Designing a minibinder against rhombosortase

The target is rhombosortase, a rhomboid-family membrane protease from Gammaproteobacteria. The site is mostly helical, with a few adjoining loops.

The target sequence, which may cover just one domain: MSLTVKKAGETLALLPAAMRPWLGLALLMTVLQLIPDAQSGLRFDRALIEAGQVWRLFTANFIHLGWGHLALNVAGLLVLGWLFAEDFPLGAWGWILVLSSLASSMGIWFWAPDVDRCVGLSGALHGLFAAGCLAWVRAGPDVGIGVGLLLAGAGKLIYEQTAGSMPFSAGIVGGPVVTDAHLWGAVGGLLAVALLRLWRRLRARL

The starting binder, 77 residues arranged in three helices: NEEEEMEKLSPEERAIVRLLDAINAYIRVYNPLKPASRRRYAEADDDDELSEEAAAENAQVDVMQLQIGGLAMAAMQ

This is the structural model for those sequences.
Amino acid sequence: MSLTVKKAGETLALLPAAMRPWLGLALLMTVLQLIPDAQSGLRFDRALIEAGQVWRLFTANFIHLGWGHLALNVAGLLVLGWLFAEDFPLGAWGWILVLSSLASSMGIWFWAPDVDRCVGLSGALHGLFAAGCLAWVRAGPDVGIGVGLLLAGAGKLIYEQTAGSMPFSAGIVGGPVVTDAHLWGAVGGLLAVALLRLWRRLRARL
Amino acid sequence: NEEEEMEKLSPEERAIVRLLDAINAYIRVYNPLKPASRRRYAEADDDDELSEEAAAENAQVDVMQLQIGGLAMAAMQ
């Protein structure tokens, strides 16, 4: 066994098991970036969605404009995993990811009609971010930091809604940043946690 | 031995092994974000005070969490 493989195995064994799905998603999106036709077949495309290609409302979240855009969102994804992976079980994270992704795309569909095409995980990432902060503000040693991060996230979203995308981001992404996706992804994450908590309370009565 | 195995590697492979060693060293010593390694001031509700060293470590964790959260927010584009 090569030294490189041996060391990689040691690193993987040291990571919390909860981090592995986050690495898996990063790998999946990287693989999708290598497929030449994936973007055209999977991106949010308003005309093609109107024509019935509704999978684009979900699949668009997992492809990216280019390698720079992918690299930023993979970095964000893995940092969120490092912060929050152990705050929810895998099934709950799956729920939050799906609802945040759909809310991001549905938000663009209904409330950003000028957006004809969109890609990227950053909308869903804002939902994952919000969910992790909600876990921290509920109880434990990180309540204050969770509140601080929620306020900072709200500040970012307010800035984007009033002033446009953050400085220099379009250059790194390789195109315009769809800031409405960030807002609706965050809303989706908050809703996902609220529904999960309500569902658990209702089950506890039975 | 490991030094001899390092000399057999390409320059790219050596860089990867060094990166993995640095990550492993960091996780073993400086992973304050793991729940098991974090000291919790909420568990000291019976007026027990943290030692000066534990309080300093918790403050470092707080700063790291804010910095890392800020980096995540900046990266989400």
């Amino acid at each position: 066994m090569s030294l490189t493989v041996k060391k990689a195995g040691e690193t993987l064994a040291l990571l919390p098991a909860a981090m592995r799905p986050w690495l898996g998603l990063a790998l999946l999106m990287t693989v999708l970036q290598l497929i030449p036709d994936a973007q055209s077949g999977l991106r949010f495309d308003r005309a093609l969605i109107e024509a019935g290609q509704v999978w684009r409302l979900f699949t668009a979240n997992f492809i990216h404009l280019g390698w720079g855009h992918l690299a930023l969102n993979v970095a964000g994804l893995l940092v969120l995993g490092w912060l929050f992976a152990e705050d929810f079980p895998l099934g709950a994270w799956g729920w939050i990811l799906v609802l945040s992704s759909l809310a991001s795309s549905m938000g663009i569909w209904f409330w950003a009609p000028d957006v004809d095409r969109c890609v990227g995980l950053s909308g869903a990432l804002h939902g994952l971010f919000a969910a992790g902060c909600l876990a921290w503000v509920r109880a434990g040693p990180d309540v204050g930091i969770g509140v601080g991060l929620l306020l900072a996230g709200a500040g970012k979203l307010i800035y984007e809604q009033t002033a446009g995308s953050m400085p220099f981001s379009a250059g790194i992404v390789g195109g315009p940043v769809v800031t409405d996706a960030h807002l609706w992804g965050a809303v989706g994450g908050l809703l996902a946690v609220a529904l999960l908590r309500l569902w658990r309370r209702l089950r506890a009565r039975l | 031995n490991e030094e001899e195995e390092m000399e057999k590697l390409s320059p790219e492979e050596r860089a990867i092994v060094r990166l993995l060693d640095a990550i492993n060293a960091y996780i073993r010593v400086y992973n304050p974000l793991k729940p098991a390694s974090r000291r919790r001031y909420a568990e000291a509700d019976d007026d027990d005070e943290l030692s000066e060293e534990a309080a300093a470590e918790n403050a470092q964790v707080d700063v790291m969490q804010l910095q890392i959260g800020g980096l995540a927010m900046a990266a989400m584009q």

All structures and binding changes here come from computation, not from experiment. Each variant is built on the baseline, the best design so far, and compared with it.

1. Is predicted binding gained or reduced with A to L at position 75? Gained. The alanine, in the binder's third helix, only grazes target L72, N73 and G76, while leucine rests against target A75 and G76. Such small target residues probably leave room for a larger nonpolar side chain. This variant becomes the baseline.

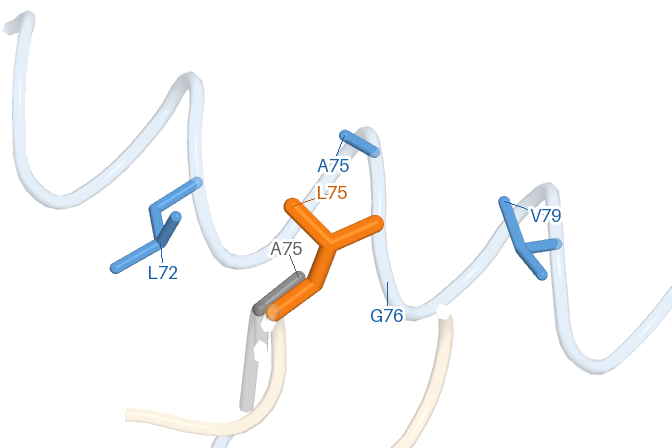
A to L at position 75 near target L72, A75, G76 and V79, with the old side chain gray, the new one orange and the target's residues blue. The close-ups each come from a single predicted structure, whose polar contacts are dashed; the text follows the consensus of the predictions, so the two can differ.

2. What does L to F at position 75 do to predicted affinity? Nothing meaningful. The ring keeps leucine's contacts and also reaches target L72 and V79. The spot appears to accept extra bulk without rewarding it, so leucine stays.

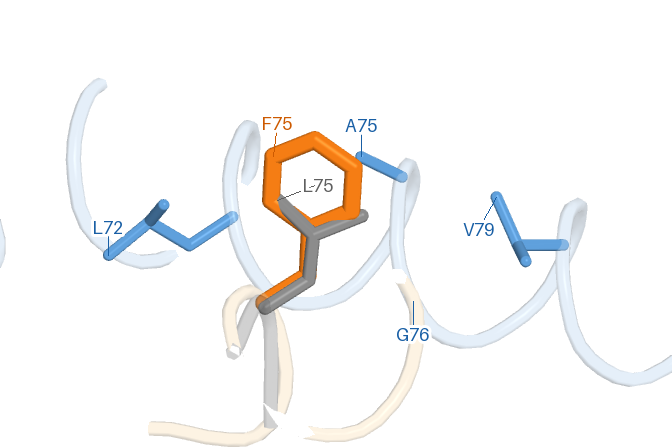
L to F at position 75, with target L72, A75, G76 and V79.

3. How does the variant with G to F at position 70 fare in the model? About as well as the baseline. Glycine in the third helix hardly reaches target L149, whereas phenylalanine meets target A152. Elsewhere, binder Y26 leaves target W82, which may offset any benefit. The swap is dropped.

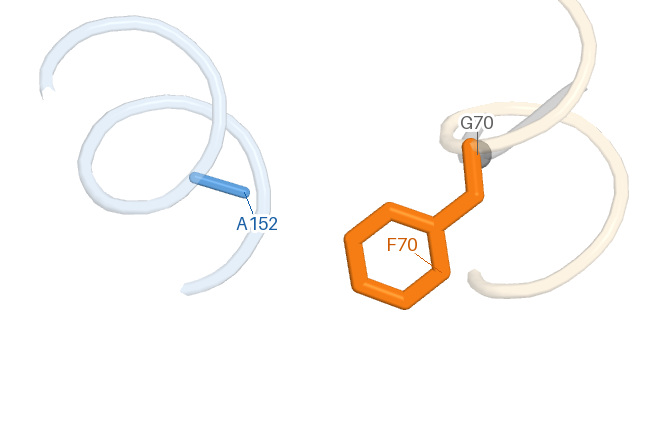
G to F at position 70, with target A152.

4. Is computed binding gained or reduced with L to D at position 20 and R to S at position 38? Reduced. Both sit in the second helix. Leucine lies against target K7 and A8, but aspartate keeps only A8, and serine gives up arginine's salt bridge to target D142. The first helix also loses its contacts with target L3 and K7. Either swap could be responsible, and neither is kept.

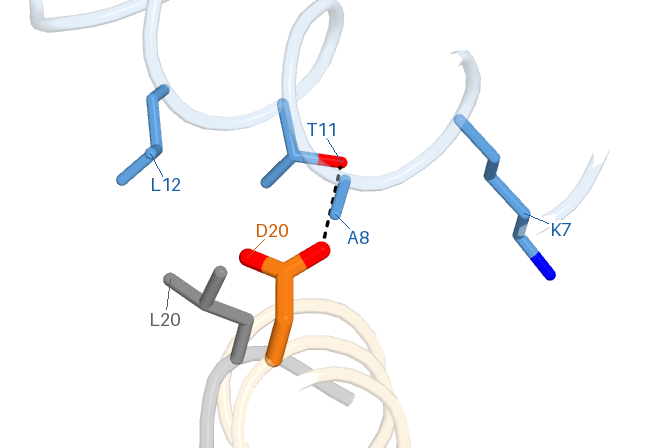
L to D at position 20, with target K7, A8, T11 and L12 and the old binder overlaid on the new pose.

5. What do E to S at position 2 and M to K at position 76 do to expected affinity? They lower it sharply, and the model cannot place the binder reliably. In the baseline, binder E2 pairs with target K7, and binder M76, in the tail, nestles against target L125, H126 and F129. A charge in that largely nonpolar spot could be costly, though the swaps' effects cannot be separated.

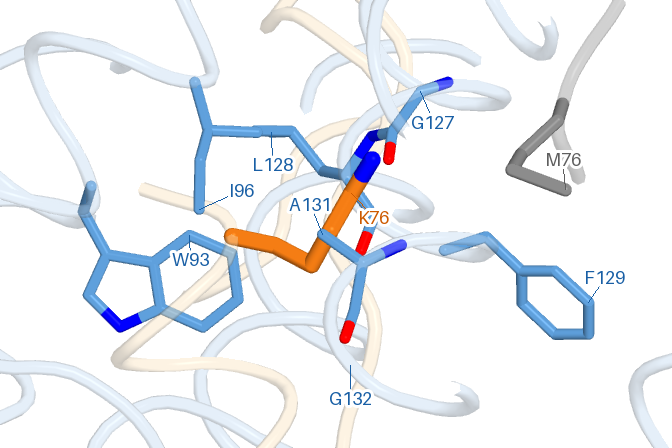
M to K at position 76, overlaid on the earlier design's pose, with target residues including G127, L128 and F129.

6. How is the variant with P to E at position 11 and E to D at position 13 predicted to fare? About equally. Both lie at the start of the second helix. Position 11 has no lasting target contact either way, and either acid at 13 just brushes target T4. The baseline stands.

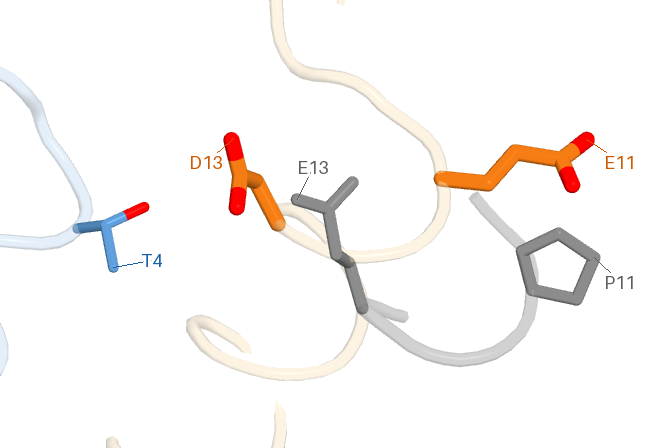
P to E at position 11 and E to D at position 13, with target T4.

7. Is modelled binding gained or reduced with Q to K at position 65? Neither. Glutamine, in the third helix, touches target W136 and hydrogen-bonds to target D142. Lysine turns that bond into a salt bridge and adds target L83 and I145. The richer contacts bring no clear benefit, perhaps because a charge pays to shed its water, and glutamine stays.

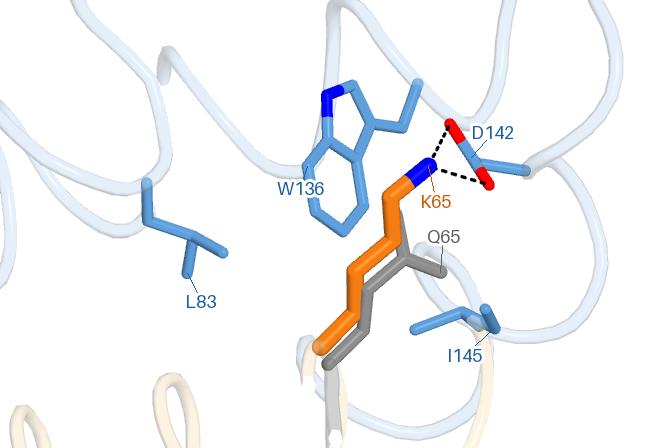
Q to K at position 65, with target L83, W136, D142 and I145.

8. What does E to D at position 13 alone do to predicted affinity? It holds steady. The shorter acid skims target T4 just as the longer one does, which suggests this position contributes little. The swap is not kept.

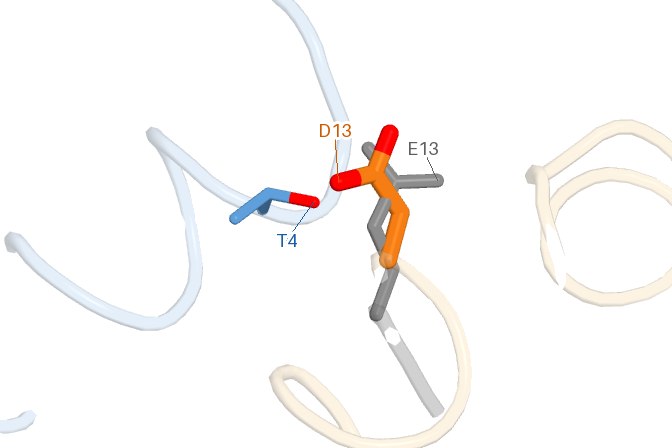
E to D at position 13, with target T4 and the old binder overlaid on the new pose.

9. How does the variant with M to W at position 76 fare in the model? Far worse, with no trustworthy placement on the target. Methionine fits against target L125, H126 and F129 while its backbone hydrogen-bonds to target K156. Since both replacements tried here come with large losses, this spot probably wants a side chain that is flexible and uncharged.

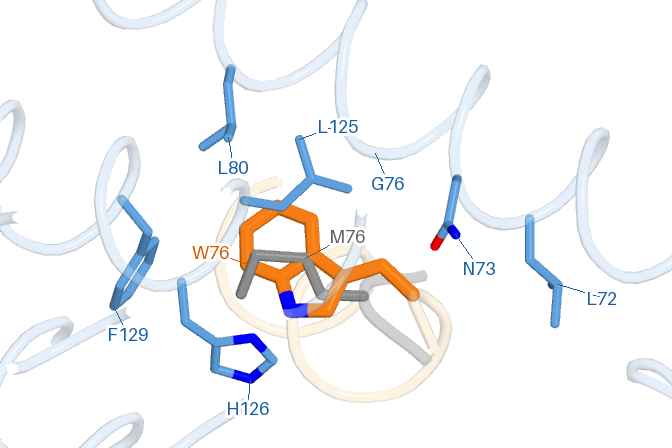
M to W at position 76, with target residues including L125, H126 and F129.

10. Is predicted binding gained or reduced with Y to F at position 26 and Q to D at position 65? Gained, by a wide margin. Either ring at 26 lies against target W82. Aspartate keeps target W136 but trades the hydrogen bond to target D142 for a nearby like charge, so the local contacts do not explain the gain. The second helix does settle differently: binder Y30 meets target W82, binder N31 hydrogen-bonds to it, and binder K34 forms a salt bridge with target D142. That rearrangement may be the cause, but neither swap can be credited alone. Both enter the baseline.

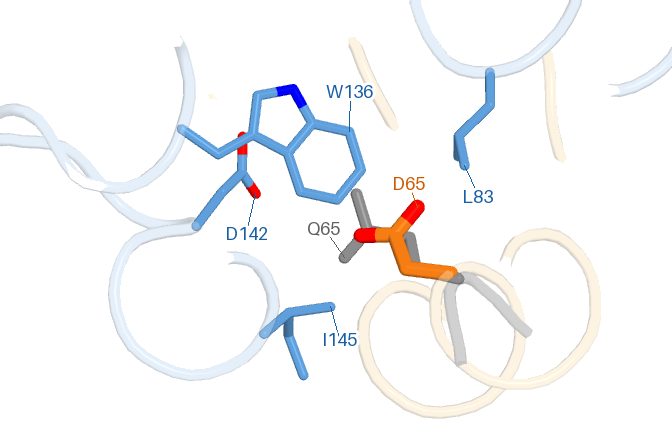
Q to D at position 65, with target L83, W136, D142 and I145.

11. What does Y to D at position 41 do to computed affinity? Lowers it greatly. Tyrosine, late in the second helix, covers target G140 and P141, while aspartate makes no lasting contact. Binder N31 loses its hydrogen bonds and binder K34 its salt bridge, suggesting that the ring steadies this stretch of helix.

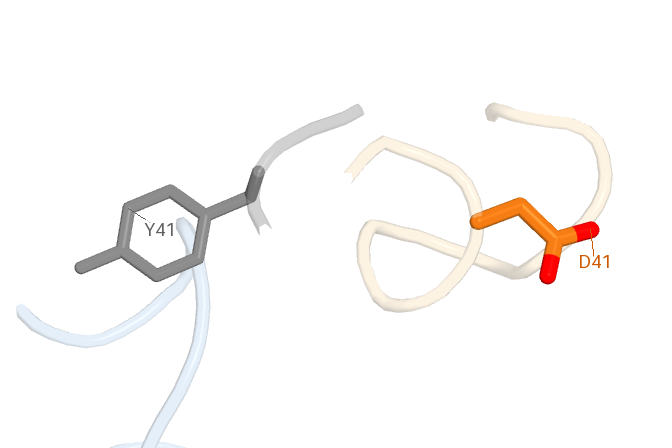
Y to D at position 41, with the old binder overlaid on the new pose and no target residue close enough to draw.

12. How is the variant with L to A at position 9 and Y to N at position 41 expected to fare? Far worse. Shortening the loop residue at 9 removes a faint contact with target L3. Asparagine only grazes target P141, and binder N31 again loses its hydrogen bonds. Given the previous variant, the missing ring is the likelier cause.

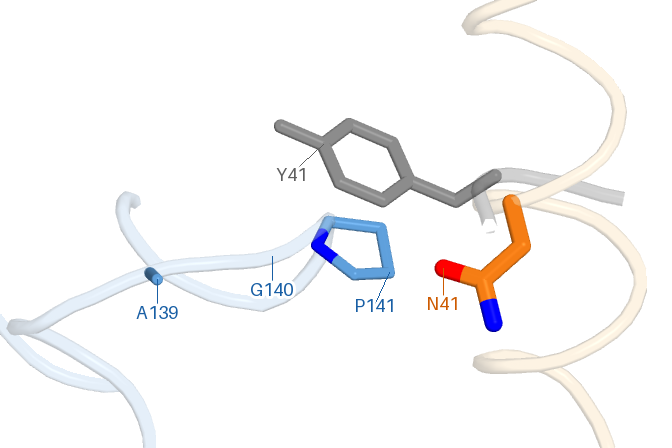
Y to N at position 41, with target A139, G140 and P141.

13. Is modelled binding gained or reduced with V to K at position 17? Reduced. Valine, in the second helix, sits against target L3, T4 and K7. Lysine loses T4 and brings a positive charge close to K7, whose salt bridge with binder E2 disappears. Repulsion is a plausible reason, and valine stays.

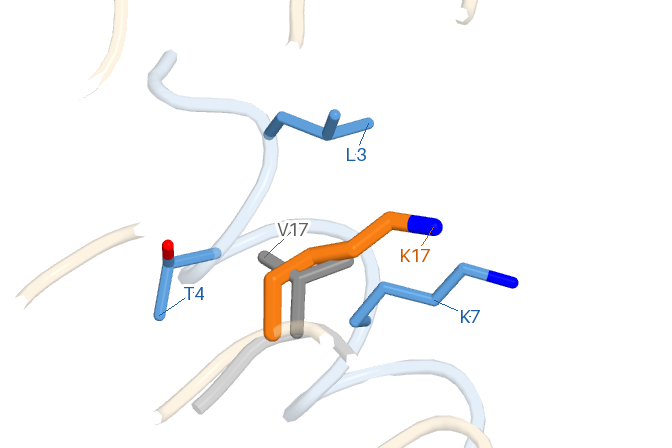
V to K at position 17, with target L3, T4 and K7.

14. What does L to Q at position 75 do to predicted affinity? Lowers it steeply, leaving the binder's position uncertain. Glutamine is close to leucine in size, but leucine's partners, target A75 and G76, have no polar side chains to satisfy an amide. Nonpolar character seems to matter here.

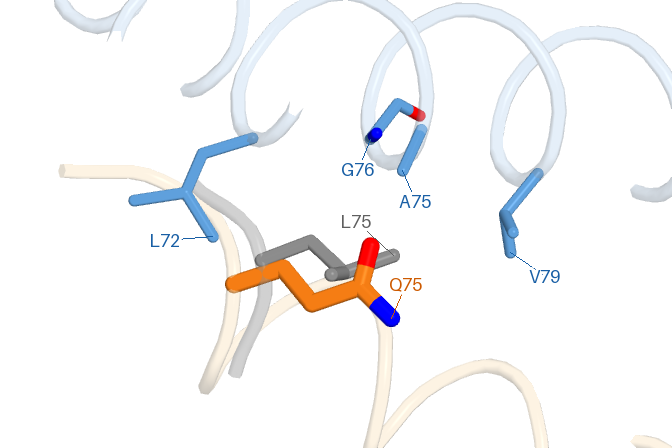
L to Q at position 75, with target L72, A75, G76 and V79.

15. How does the variant with I to F at position 68 fare in the model? Far worse. Phenylalanine keeps this third-helix position's contacts with target W82 and L83 and adds target V79. However, binder I27 and N31 lose their hold on W82, and binder K34 loses its salt bridge. The ring may crowd the second helix out of place.

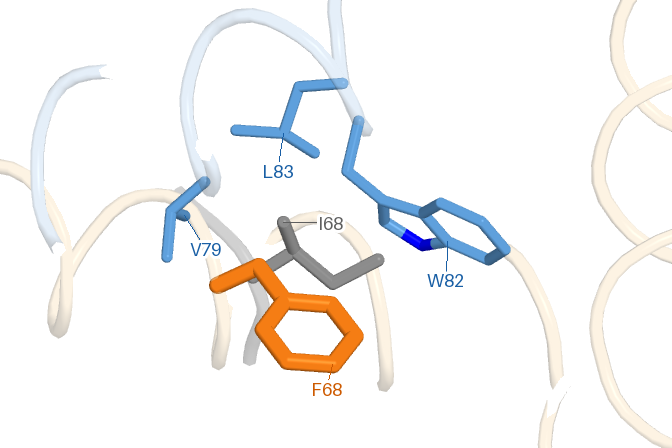
I to F at position 68, with target V79, W82 and L83.

16. Is expected binding gained or reduced with L to G at position 75? Greatly reduced, and no convincing complex emerges. Glycine has no side chain to lay against target A75 and G76, and its flexibility may also fray the end of the third helix.

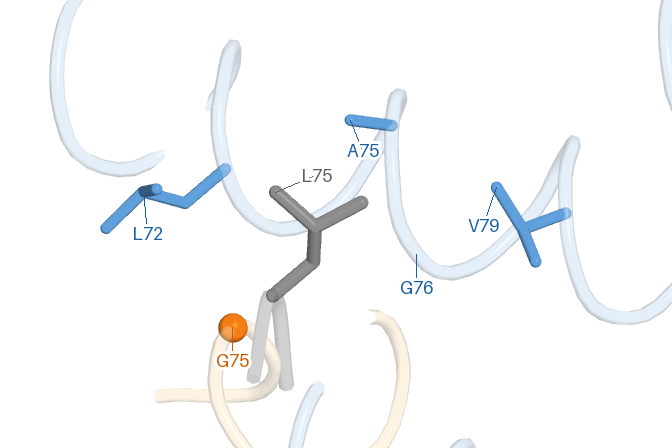
L to G at position 75, with target L72, A75, G76 and V79.

17. What do Y to K at position 30 and D to E at position 62 do to predicted affinity? They lower it a great deal. Lysine scarcely reaches target W82, where tyrosine sits snugly, and the bonds from binder N31 and K34 vanish. Either acid at 62 touches target I145. That makes the lost ring the stronger suspect, though neither swap is tested alone.

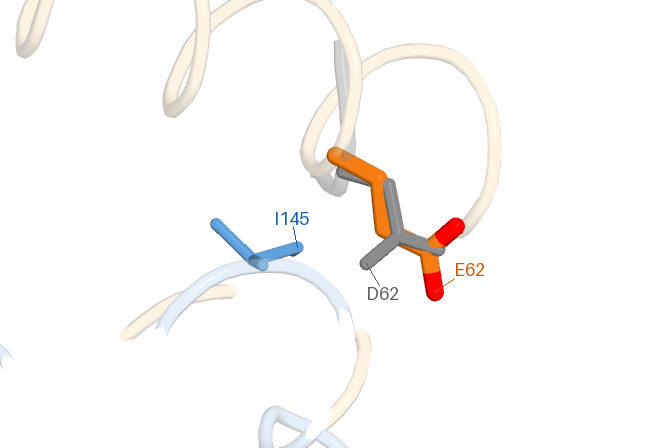
D to E at position 62, with target I145.

18. How is the variant with S to R at position 37 predicted to fare? Better. Serine, in the second helix, is only just in reach of target P141. Arginine lies along that proline, hydrogen-bonds to its backbone and forms a salt bridge with target D142. Its length and positive charge appear to suit this acidic loop, and the swap is kept.

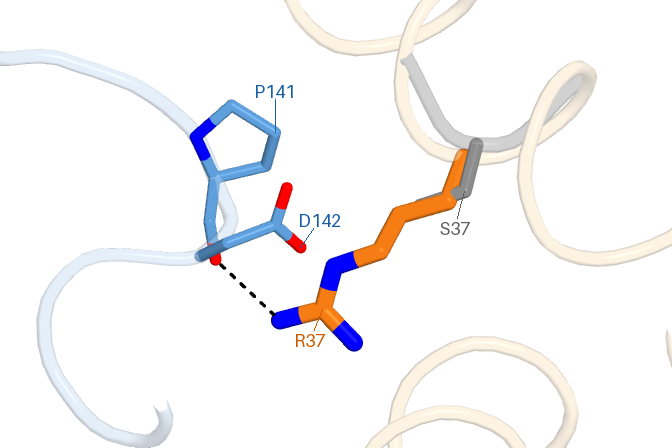
S to R at position 37, with target P141 and D142.

That variant is the best design overall, combining A to L at position 75, Y to F at position 26, Q to D at position 65 and S to R at position 37. It is predicted to bind far better than the starting binder, and its interface is modelled with confidence.

The final sequence: NEEEEMEKLSPEERAIVRLLDAINAFIRVYNPLKPARRRRYAEADDDDELSEEAAAENAQVDVMDLQIGGLAMALMQ

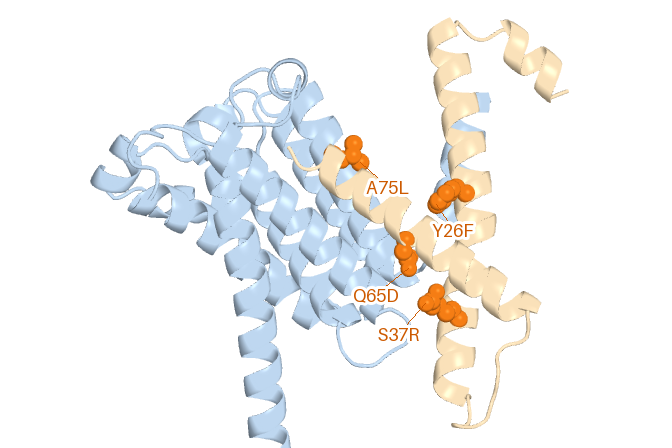
The whole final complex, with the target pale blue, the binder pale orange and side chains that differ from the start as orange spheres.

So what does this target want? At the binder's far end, the predictions favor a sizeable nonpolar residue at 75, leucine or phenylalanine, against target A75 and G76, and methionine at 76 beside target L125, H126 and F129. Around target W82, they favor aromatic rings at binder 26 and 30, isoleucine at 68 and a hydrogen bond from binder N31, a bond missing from several of the poorest variants.

At the target loop from G140 to D142, they favor tyrosine at binder 41 and long, positive side chains at 34, 37 and 38. Aspartate at 65 has support only together with phenylalanine at 26. Along the target's first helix, they favor nonpolar residues at binder 17 and 20, with binder E2 and D21 facing target K7.

The predictions argue against glutamine or glycine at binder 75, large rings at 68 or 76, small polar residues at 41 and a positive charge at 17. Extra contacts alone are a poor guide: a swap can touch more of the target and still be predicted to bind worse when its neighbors lose their hold.